Student: The target is a MIP18 family-like domain-containing protein from Acidimicrobiales, and its site mixes aromatic rings, charged side chains and exposed backbone. How does a nanobody cover the greasy parts while giving the polar groups partners to replace water?

The target sequence is: MSAPITGGETFSLASESAVVNATWSALSTVYDPELCLDVVSLGLVYDVRGNDTEVHVELTLTTPGCPASESLPAMARAAISEALGNKVAVDVRVVWDPPWSPAMMTETAARSLGFRGR

The starting nanobody is: EVQLVESGGGLVQPGGSLTLSCAASGSTYIPDYWAWYRQAPGKKRELVAGITRTGRTEYMDSVKGRFTISRDNAKNSVYLQMNSLRAEDTAVYYCAAGRFRNRNPLYWGQGTLVTVSS

Modelled complex:
Amino acid sequence: MSAPITGGETFSLASESAVVNATWSALSTVYDPELCLDVVSLGLVYDVRGNDTEVHVELTLTTPGCPASESLPAMARAAISEALGNKVAVDVRVVWDPPWSPAMMTETAARSLGFRGR
Amino acid sequence: EVQLVESGGGLVQPGGSLTLSCAASGSTYIPDYWAWYRQAPGKKRELVAGITRTGRTEYMDSVKGRFTISRDNAKNSVYLQMNSLRAEDTAVYYCAAGRFRNRNPLYWGQGTLVTVSS
């Protein structure tokens, strides 16, 4: 058998920061109050980037201007801050481009909500 | 089942250009993350470029400034514009699609050969 694949090459993300990984985990506990599914499964988290001192999250909403879902950025910030403590600056921004669509959900989440998956 | 189909490979002289395309079919799922990987004979597969839903890009060091990744959600497609090609860019190129939380791609194309040779 050949030797195992060596890690740490040019594009290895095995070294993704613990902050970013913890942020994804925290976001998985944040539920959309209308859909009762977490924002990661709903495809509402468009990007997470950061390092040991800061994290930036781009989050969208399923319906622009819907009052029930406008609390999501604050809920996300709170969950991330709880997970990371006060030594990491947390920035959560709502982005609208590209517009969210049901195609952005996981297949499991789409089935749970009764979408046809198309 | 989601299927990824690459096109655009071929034989090109050093200094030349090629555009690779990859389209997803069999589902309306819009990936969180598109990427291009390549594998030369006898070498391990390596990540060449990636692009997020908001258009943030990343590139391996040796292709920065020469390659450009882009995506078109309406066509559920990803592209790799390769300029100033070198012999060391010779490889089978694979498109891949996945989710940010899971850095391993969920879906892989079958590959398209790029040969850079005089």

Tutor: We can compare variants, each against the working design, the best so far. All structures and binding changes here come from a model judging predicted interfaces, not from measurement. Mutations are always in the binder, and numbering is sequential along each chain, with no antibody scheme.

Student: The first step is Thr54Leu, in CDR2. The threonine rests against target Tyr46 and hydrogen-bonds to target Glu58.

Tutor: The predicted effect is strongly negative, and no reliable pose emerges. In this setting, the loop may need the hydroxyl or lack room for leucine.

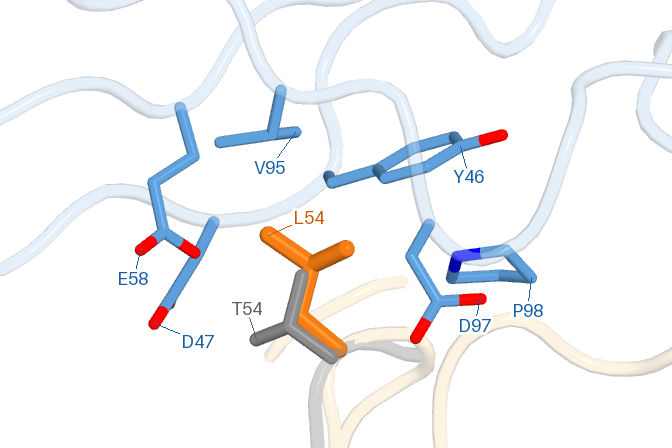
Thr54Leu near target Tyr46 and Glu58, with the old side chain gray, the new one orange and target residues blue. Throughout, dashed lines are the polar contacts of just the one model drawn; the text follows the consensus of the predictions, so the two can differ.

Student: What about Thr54Ser, facing the same two partners?

Tutor: That is expected to enhance affinity, and it becomes the working design. Serine keeps both contacts, while a shift brings binder Tyr33, Ala35 and Phe100 against target Phe11. Dropping the methyl group may let the loop settle differently.

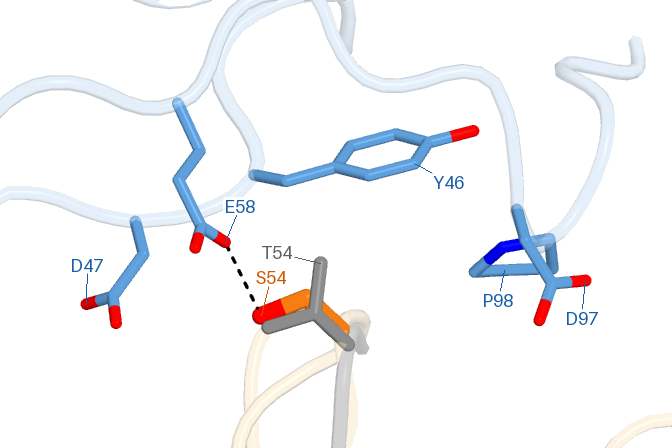
Thr54Ser beside target Tyr46, Asp47 and Glu58.

Student: Nearby, binder Thr52 lies against target Asp47. What does Thr52Tyr do?

Tutor: It ranks far worse. The model cannot place the binder with confidence, perhaps because the loop, as it sits here, cannot accommodate a large ring.

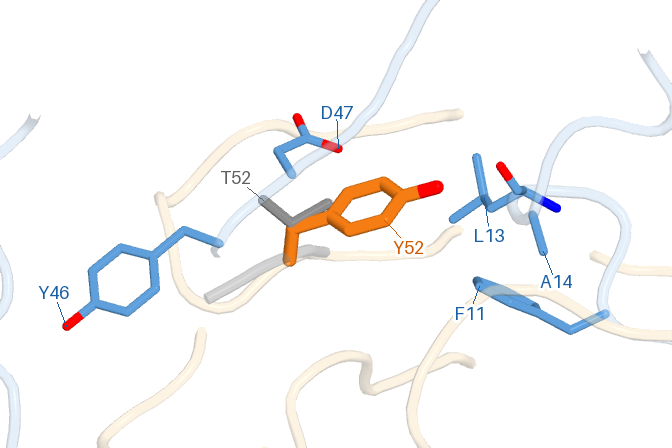
Thr52Tyr with target Phe11, Tyr46 and Asp47.

Student: And Arg53Ile? The arginine touches target Tyr46 and Met104, and hydrogen-bonds to the backbone of target Gly43 and Met104.

Tutor: It is predicted to be neutral, so arginine stays. Isoleucine lies against target Tyr46, Pro98 and Met104, and the pose moves, giving up some contact with target Phe11 and Asp47. Nonpolar packing seems to make up for what is lost.

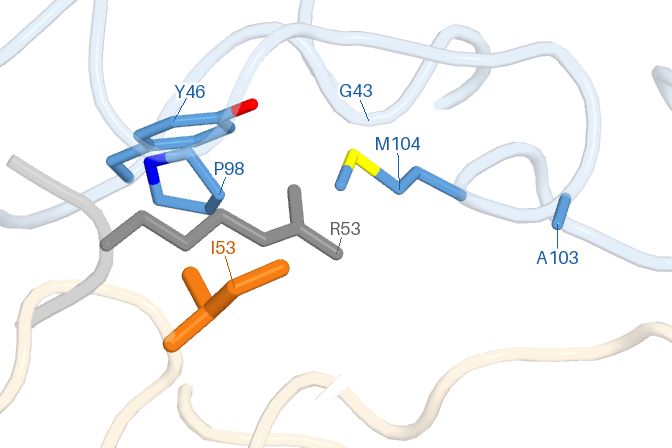
Arg53Ile among target Tyr46, Pro98 and Met104.

Student: Next is Thr52Tyr + Phe100Arg. Thr52 meets target Asp47, while Phe100, in CDR3, touches target Phe11, Ala14 and Trp24.

Tutor: This variant is much less likely to bind, by the model, and has no dependable pose. The tyrosine was damaging by itself, so we learn little about the arginine.

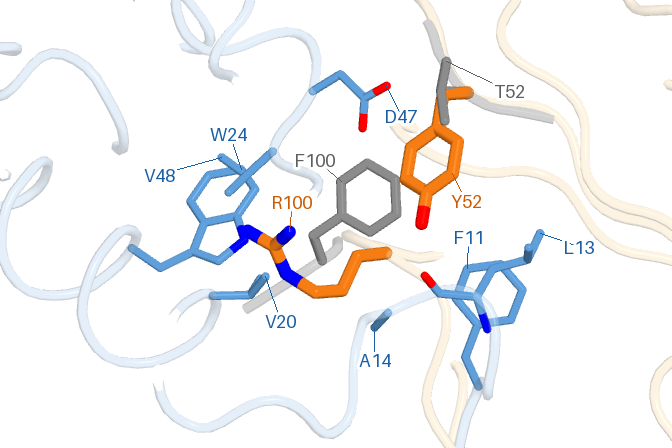
Thr52Tyr + Phe100Arg near target Phe11, Trp24 and Asp47.

Student: How about Arg53Tyr + Arg101Gly? Arg53 has its contacts with target Gly43, Tyr46 and Met104. Arg101 leans on target Trp24 and Val40 and hydrogen-bonds to target Ser28.

Tutor: The pair is predicted to be strongly deleterious, leaving the placement uncertain. Tyrosine may fit poorly, or glycine may strip away contacts and loosen CDR3; we cannot tell which.

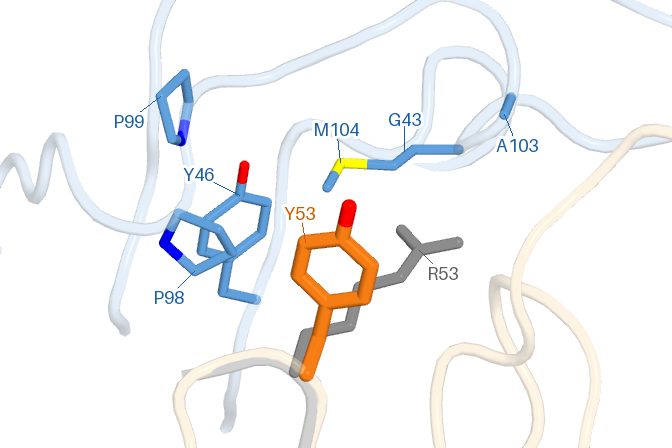
Arg53Tyr beside target Gly43, Tyr46 and Met104.

Student: Then Asp32Asn + Thr52Tyr? Asp32, in CDR1, has no consistent partner, and Thr52 still touches target Asp47.

Tutor: It ranks far worse, with no trustworthy pose. Removing the charge at position 32 evidently does not offset the tyrosine in this background.

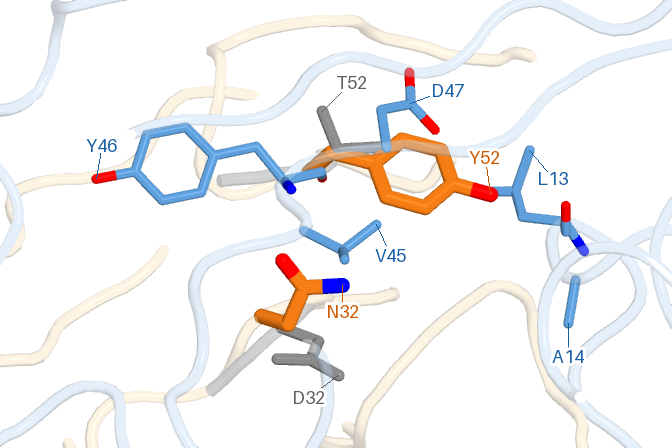
Asp32Asn + Thr52Tyr with target Val45, Tyr46 and Asp47.

Student: Arg53Ile + Phe100Arg changes the arginine by target Tyr46 and Met104 and the ring by target Phe11, Ala14 and Trp24. What happens?

Tutor: The predicted effect is positive, and both mutations join the working design. Ile53 covers target Tyr46 and Met104. Arg100 stays against target Trp24 and forms salt bridges with target Glu16 and Asp47, although the shifted binder loses packing on target Phe11. Since Arg53Ile alone was neutral, the new charge pairing is the likelier cause.

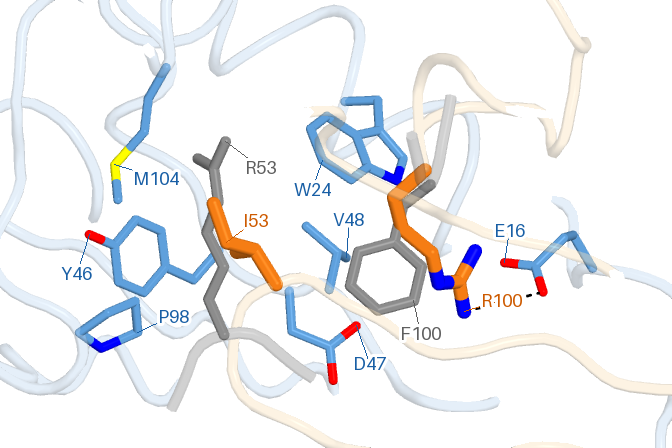
Arg53Ile + Phe100Arg among target Glu16, Trp24, Tyr46 and Asp47.

Student: Now Thr52Pro + Arg56Ser. Thr52 only grazes target Tyr46 and Asp47. Arg56 forms a salt bridge with that aspartate and lies along target Phe11 and Arg49.

Tutor: This is expected to reduce affinity sharply, and no pose is convincing. The missing salt bridge could be responsible, as could proline's restriction of the backbone.

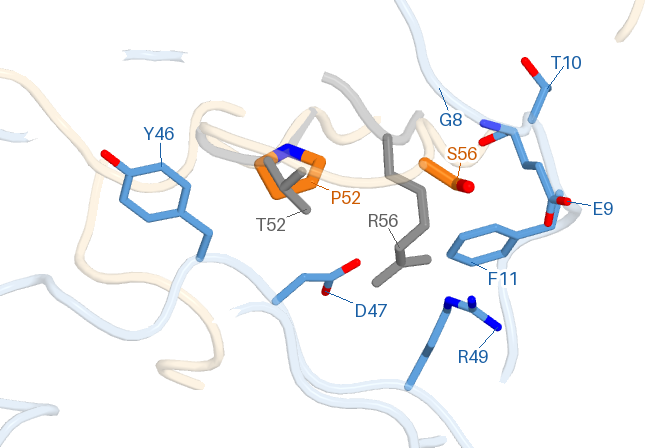
Thr52Pro + Arg56Ser near target Phe11, Asp47 and Arg49.

Student: What of Ser54Asn, where serine touches target Tyr46 and bonds to target Glu58?

Tutor: It ranks far worse, and the model finds no secure placement. Asparagine can donate hydrogen bonds too, so polarity alone seems insufficient; shape probably matters.

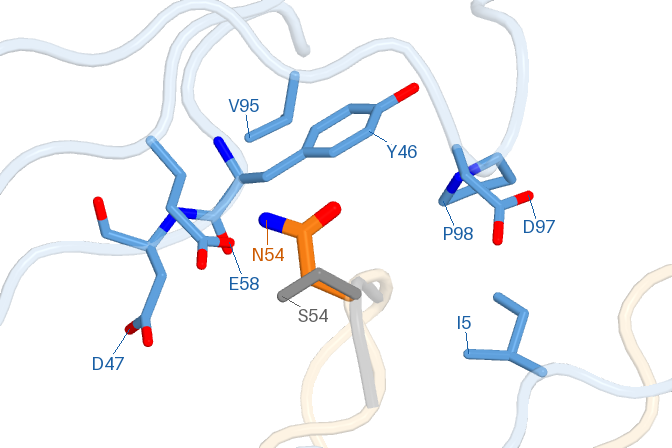
Ser54Asn beside target Tyr46, Glu58 and Val95.

Student: And Thr52His, replacing that light contact with target Tyr46 and Asp47?

Tutor: The predicted effect is negative. Histidine merely brushes target Asp47, and the binder shifts, losing hydrogen bonds to target Glu58 and Ser28 and the salt bridge from its Arg103 to target Glu16. The ring appears to disturb other contacts while adding little.

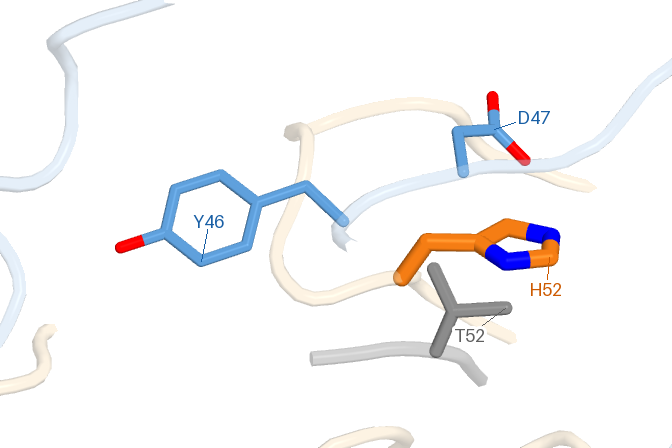
Thr52His with target Tyr46 and Asp47.

Student: The next step is Asp32Asn + Ser54Leu. Asp32 now just reaches target Met104, and Ser54 still engages target Tyr46 and Glu58.

Tutor: The pair is predicted to be beneficial and is carried forward. Asn32 hydrogen-bonds to the backbone of target Val45, and Leu54 nestles against target Tyr46 and Glu58. As the pose adjusts, binder Arg56 and Arg101 gain salt bridges and Arg100 bonds to target Asn21, while some other CDR3 contacts go. Leucine here fared badly in the starting design, so its fit probably depends on its neighbors. Neither mutation can take sole credit.

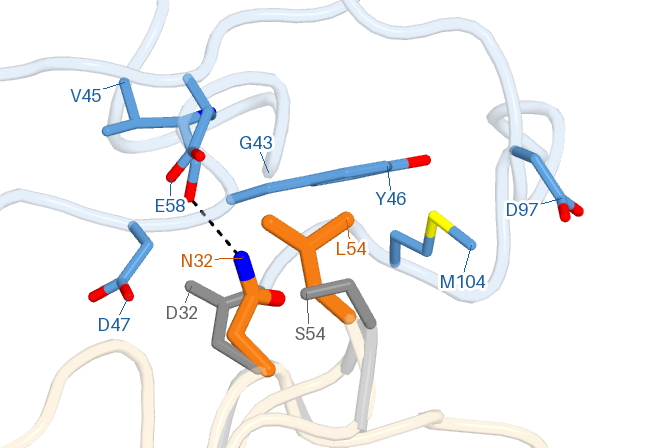
Asp32Asn + Ser54Leu near target Val45, Tyr46 and Glu58.

Student: What about Ser27Arg + Thr52Tyr? Ser27 skims target Glu107, and Thr52 skims target Tyr46 and Asp47.

Tutor: This variant is more likely to bind, by the model, and becomes the working design. Arg27 lies against target Glu107 and bonds to the backbone of target Met105, while Tyr52 rests on target Asp47. With a shift in pose, binder Asn32 also bonds to the backbone of target Tyr46, and Leu54 reaches target Val95, though the salt bridges just gained disappear. The accumulated mutations may have made room for tyrosine, or Arg27 may outweigh its cost.

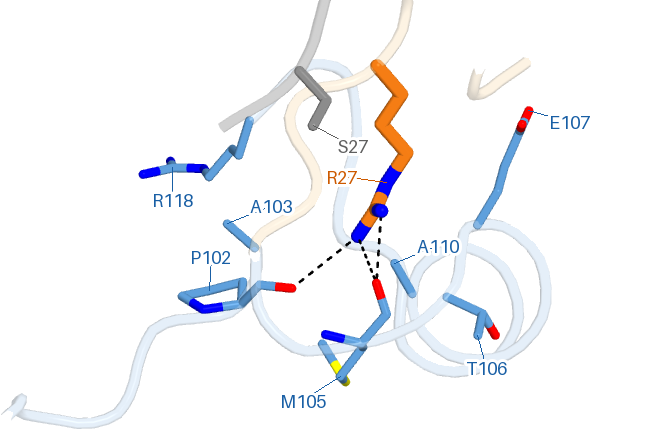
Ser27Arg beside target Met105, Thr106 and Glu107.

Student: Then Ile51Leu + Tyr107Phe? Ile51 has faint contact with target Ile5 and Gly7, as Tyr107 does with target Thr106 and Glu107.

Tutor: The predicted effect is neutral, and neither is kept. Leu51 has no lasting contact, and Phe107 settles on target Thr106. Binder Glu1 gains contact with target Glu107, while Asn32 trades its backbone partners for target Gly43. The gains and losses plausibly cancel.

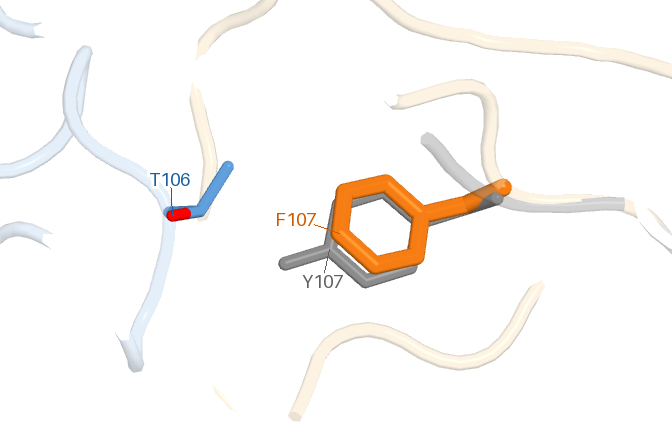
Tyr107Phe with target Thr106.

Student: What does Arg100Phe do? The arginine pairs with target Glu16, hydrogen-bonds to target Asn21 and lies on target Trp24.

Tutor: It is expected to reduce affinity. Phenylalanine keeps the tryptophan contact but makes neither polar interaction. This single mutation suggests that arginine's charged tip adds something beyond packing.

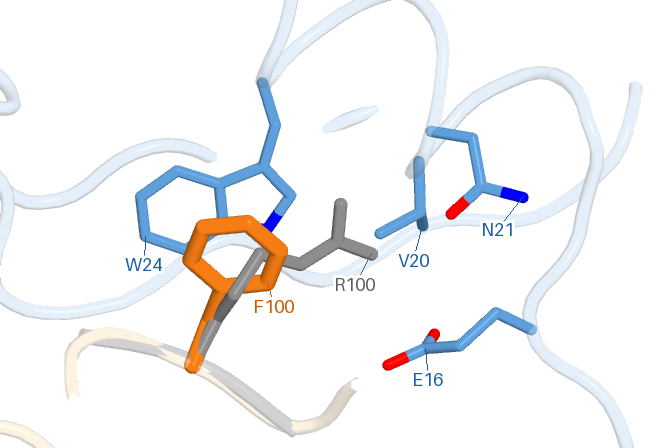
Arg100Phe among target Glu16, Asn21 and Trp24.

Student: And Leu54Val + Leu106Phe? Leu54 sits against target Tyr46, Glu58 and Val95, whereas Leu106 hardly meets target Thr106.

Tutor: That ranks far worse. The binder adopts a different pose, with Val54 over at target Thr106 and Phe106 lacking a steady partner. The shorter, beta-branched valine may not fill leucine's place, but its effect is not isolated.

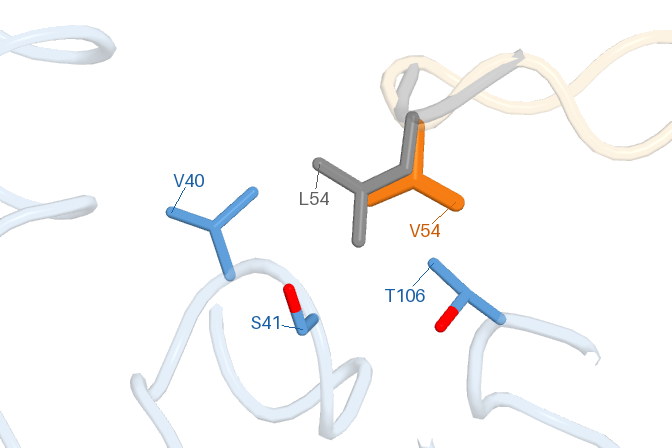
Leu54Val with target Val40, Ser41 and Thr106.

Student: Arg27Leu + Arg100Val replaces one arginine at target Met105 and Glu107 and another at target Glu16, Asn21 and Trp24. How does it fare?

Tutor: The predicted effect is strongly negative. Leu27 makes no stable contact, Val100 only grazes target Trp24, and binder Ile30 loses its packing on target Ala103 as the pose moves. Both replacements lack arginine's reach and hydrogen bonding, so either may contribute.

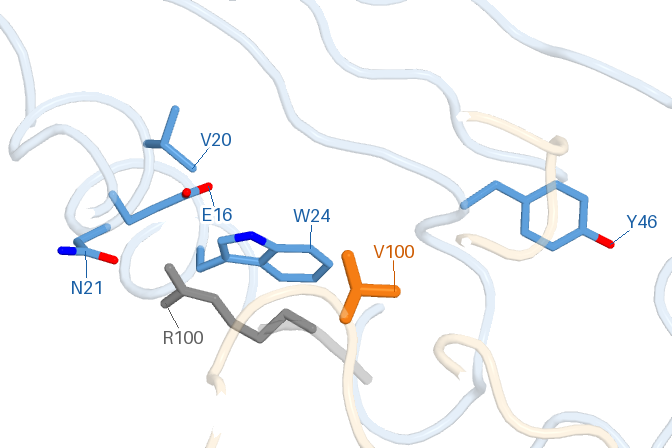
Arg100Val near target Glu16, Asn21 and Trp24.

Student: What about Gly55Ala + Arg56Lys? Gly55 bonds backbone to backbone with target Gly8. Arg56 pairs with target Asp47 and touches target Phe11 and the like-charged Arg49.

Tutor: The variant is far less likely to bind, by the model, and has no reliable pose. Alanine could strain the turn, or lysine could be a poor substitute.

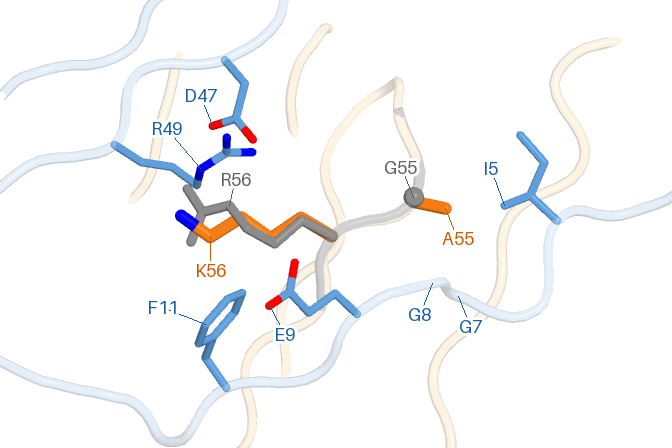
Gly55Ala + Arg56Lys beside target Gly8, Phe11, Asp47 and Arg49.

Student: And Arg56Lys alone, starting from those same contacts?

Tutor: It too is predicted to be strongly deleterious, again with no settled pose. Lysine is enough to do the damage, which leaves alanine's effect unknown. The charge is preserved, so the site probably favors arginine's flat guanidinium group, which can both stack and share hydrogen bonds with a carboxylate.

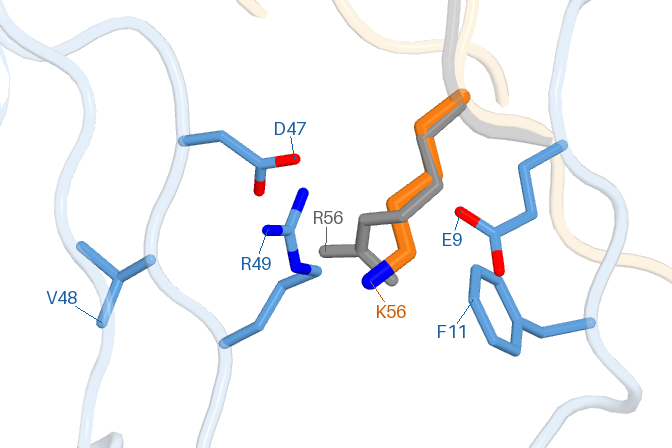
Arg56Lys with target Phe11, Asp47 and Arg49.

Student: Which design ranks best overall?

Tutor: The one carrying Ser27Arg + Asp32Asn + Thr52Tyr + Arg53Ile + Thr54Leu + Phe100Arg. It ranks far better than the start, and its interface is predicted with confidence.

Its sequence is: EVQLVESGGGLVQPGGSLTLSCAASGRTYIPNYWAWYRQAPGKKRELVAGIYILGRTEYMDSVKGRFTISRDNAKNSVYLQMNSLRAEDTAVYYCAAGRRRNRNPLYWGQGTLVTVSS

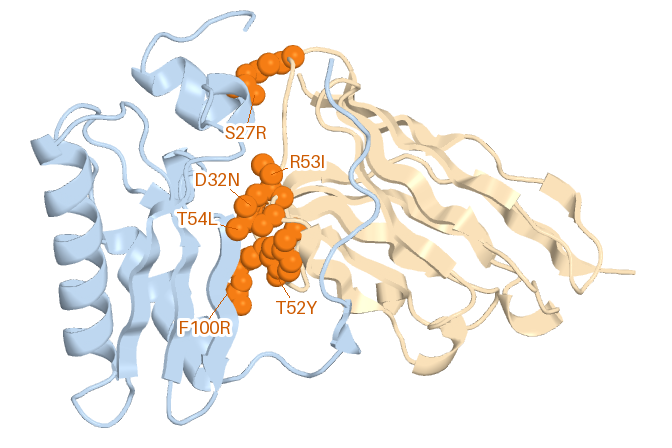
The whole final complex, with the target pale blue, the binder pale orange and side chains that differ from the start as orange spheres.

Student: So what does this target want from a binder?

Tutor: The predictions favor arginine at binder position 56, against target Asp47 and Phe11, and at 100, against target Glu16, Asn21 and Trp24. Single mutations support both. They also favor covering target Tyr46 with nonpolar Ile53 and Leu54, while Asn32 and Arg27 hydrogen-bond to target backbone, though those residues arrived in pairs. Binder Gly55, Thr57 and Tyr59 add backbone pairing along the target stretch from Gly8 to Leu13.

The predictions argue against lysine at 56, a purely nonpolar side chain at 100, and, where tried, asparagine at 54 or histidine at 52. Bulk at 52 and 54 needs care: Tyr52 and Leu54 each rank far worse as lone mutations in early designs, yet both belong to the best one, so judge them together with their neighbors.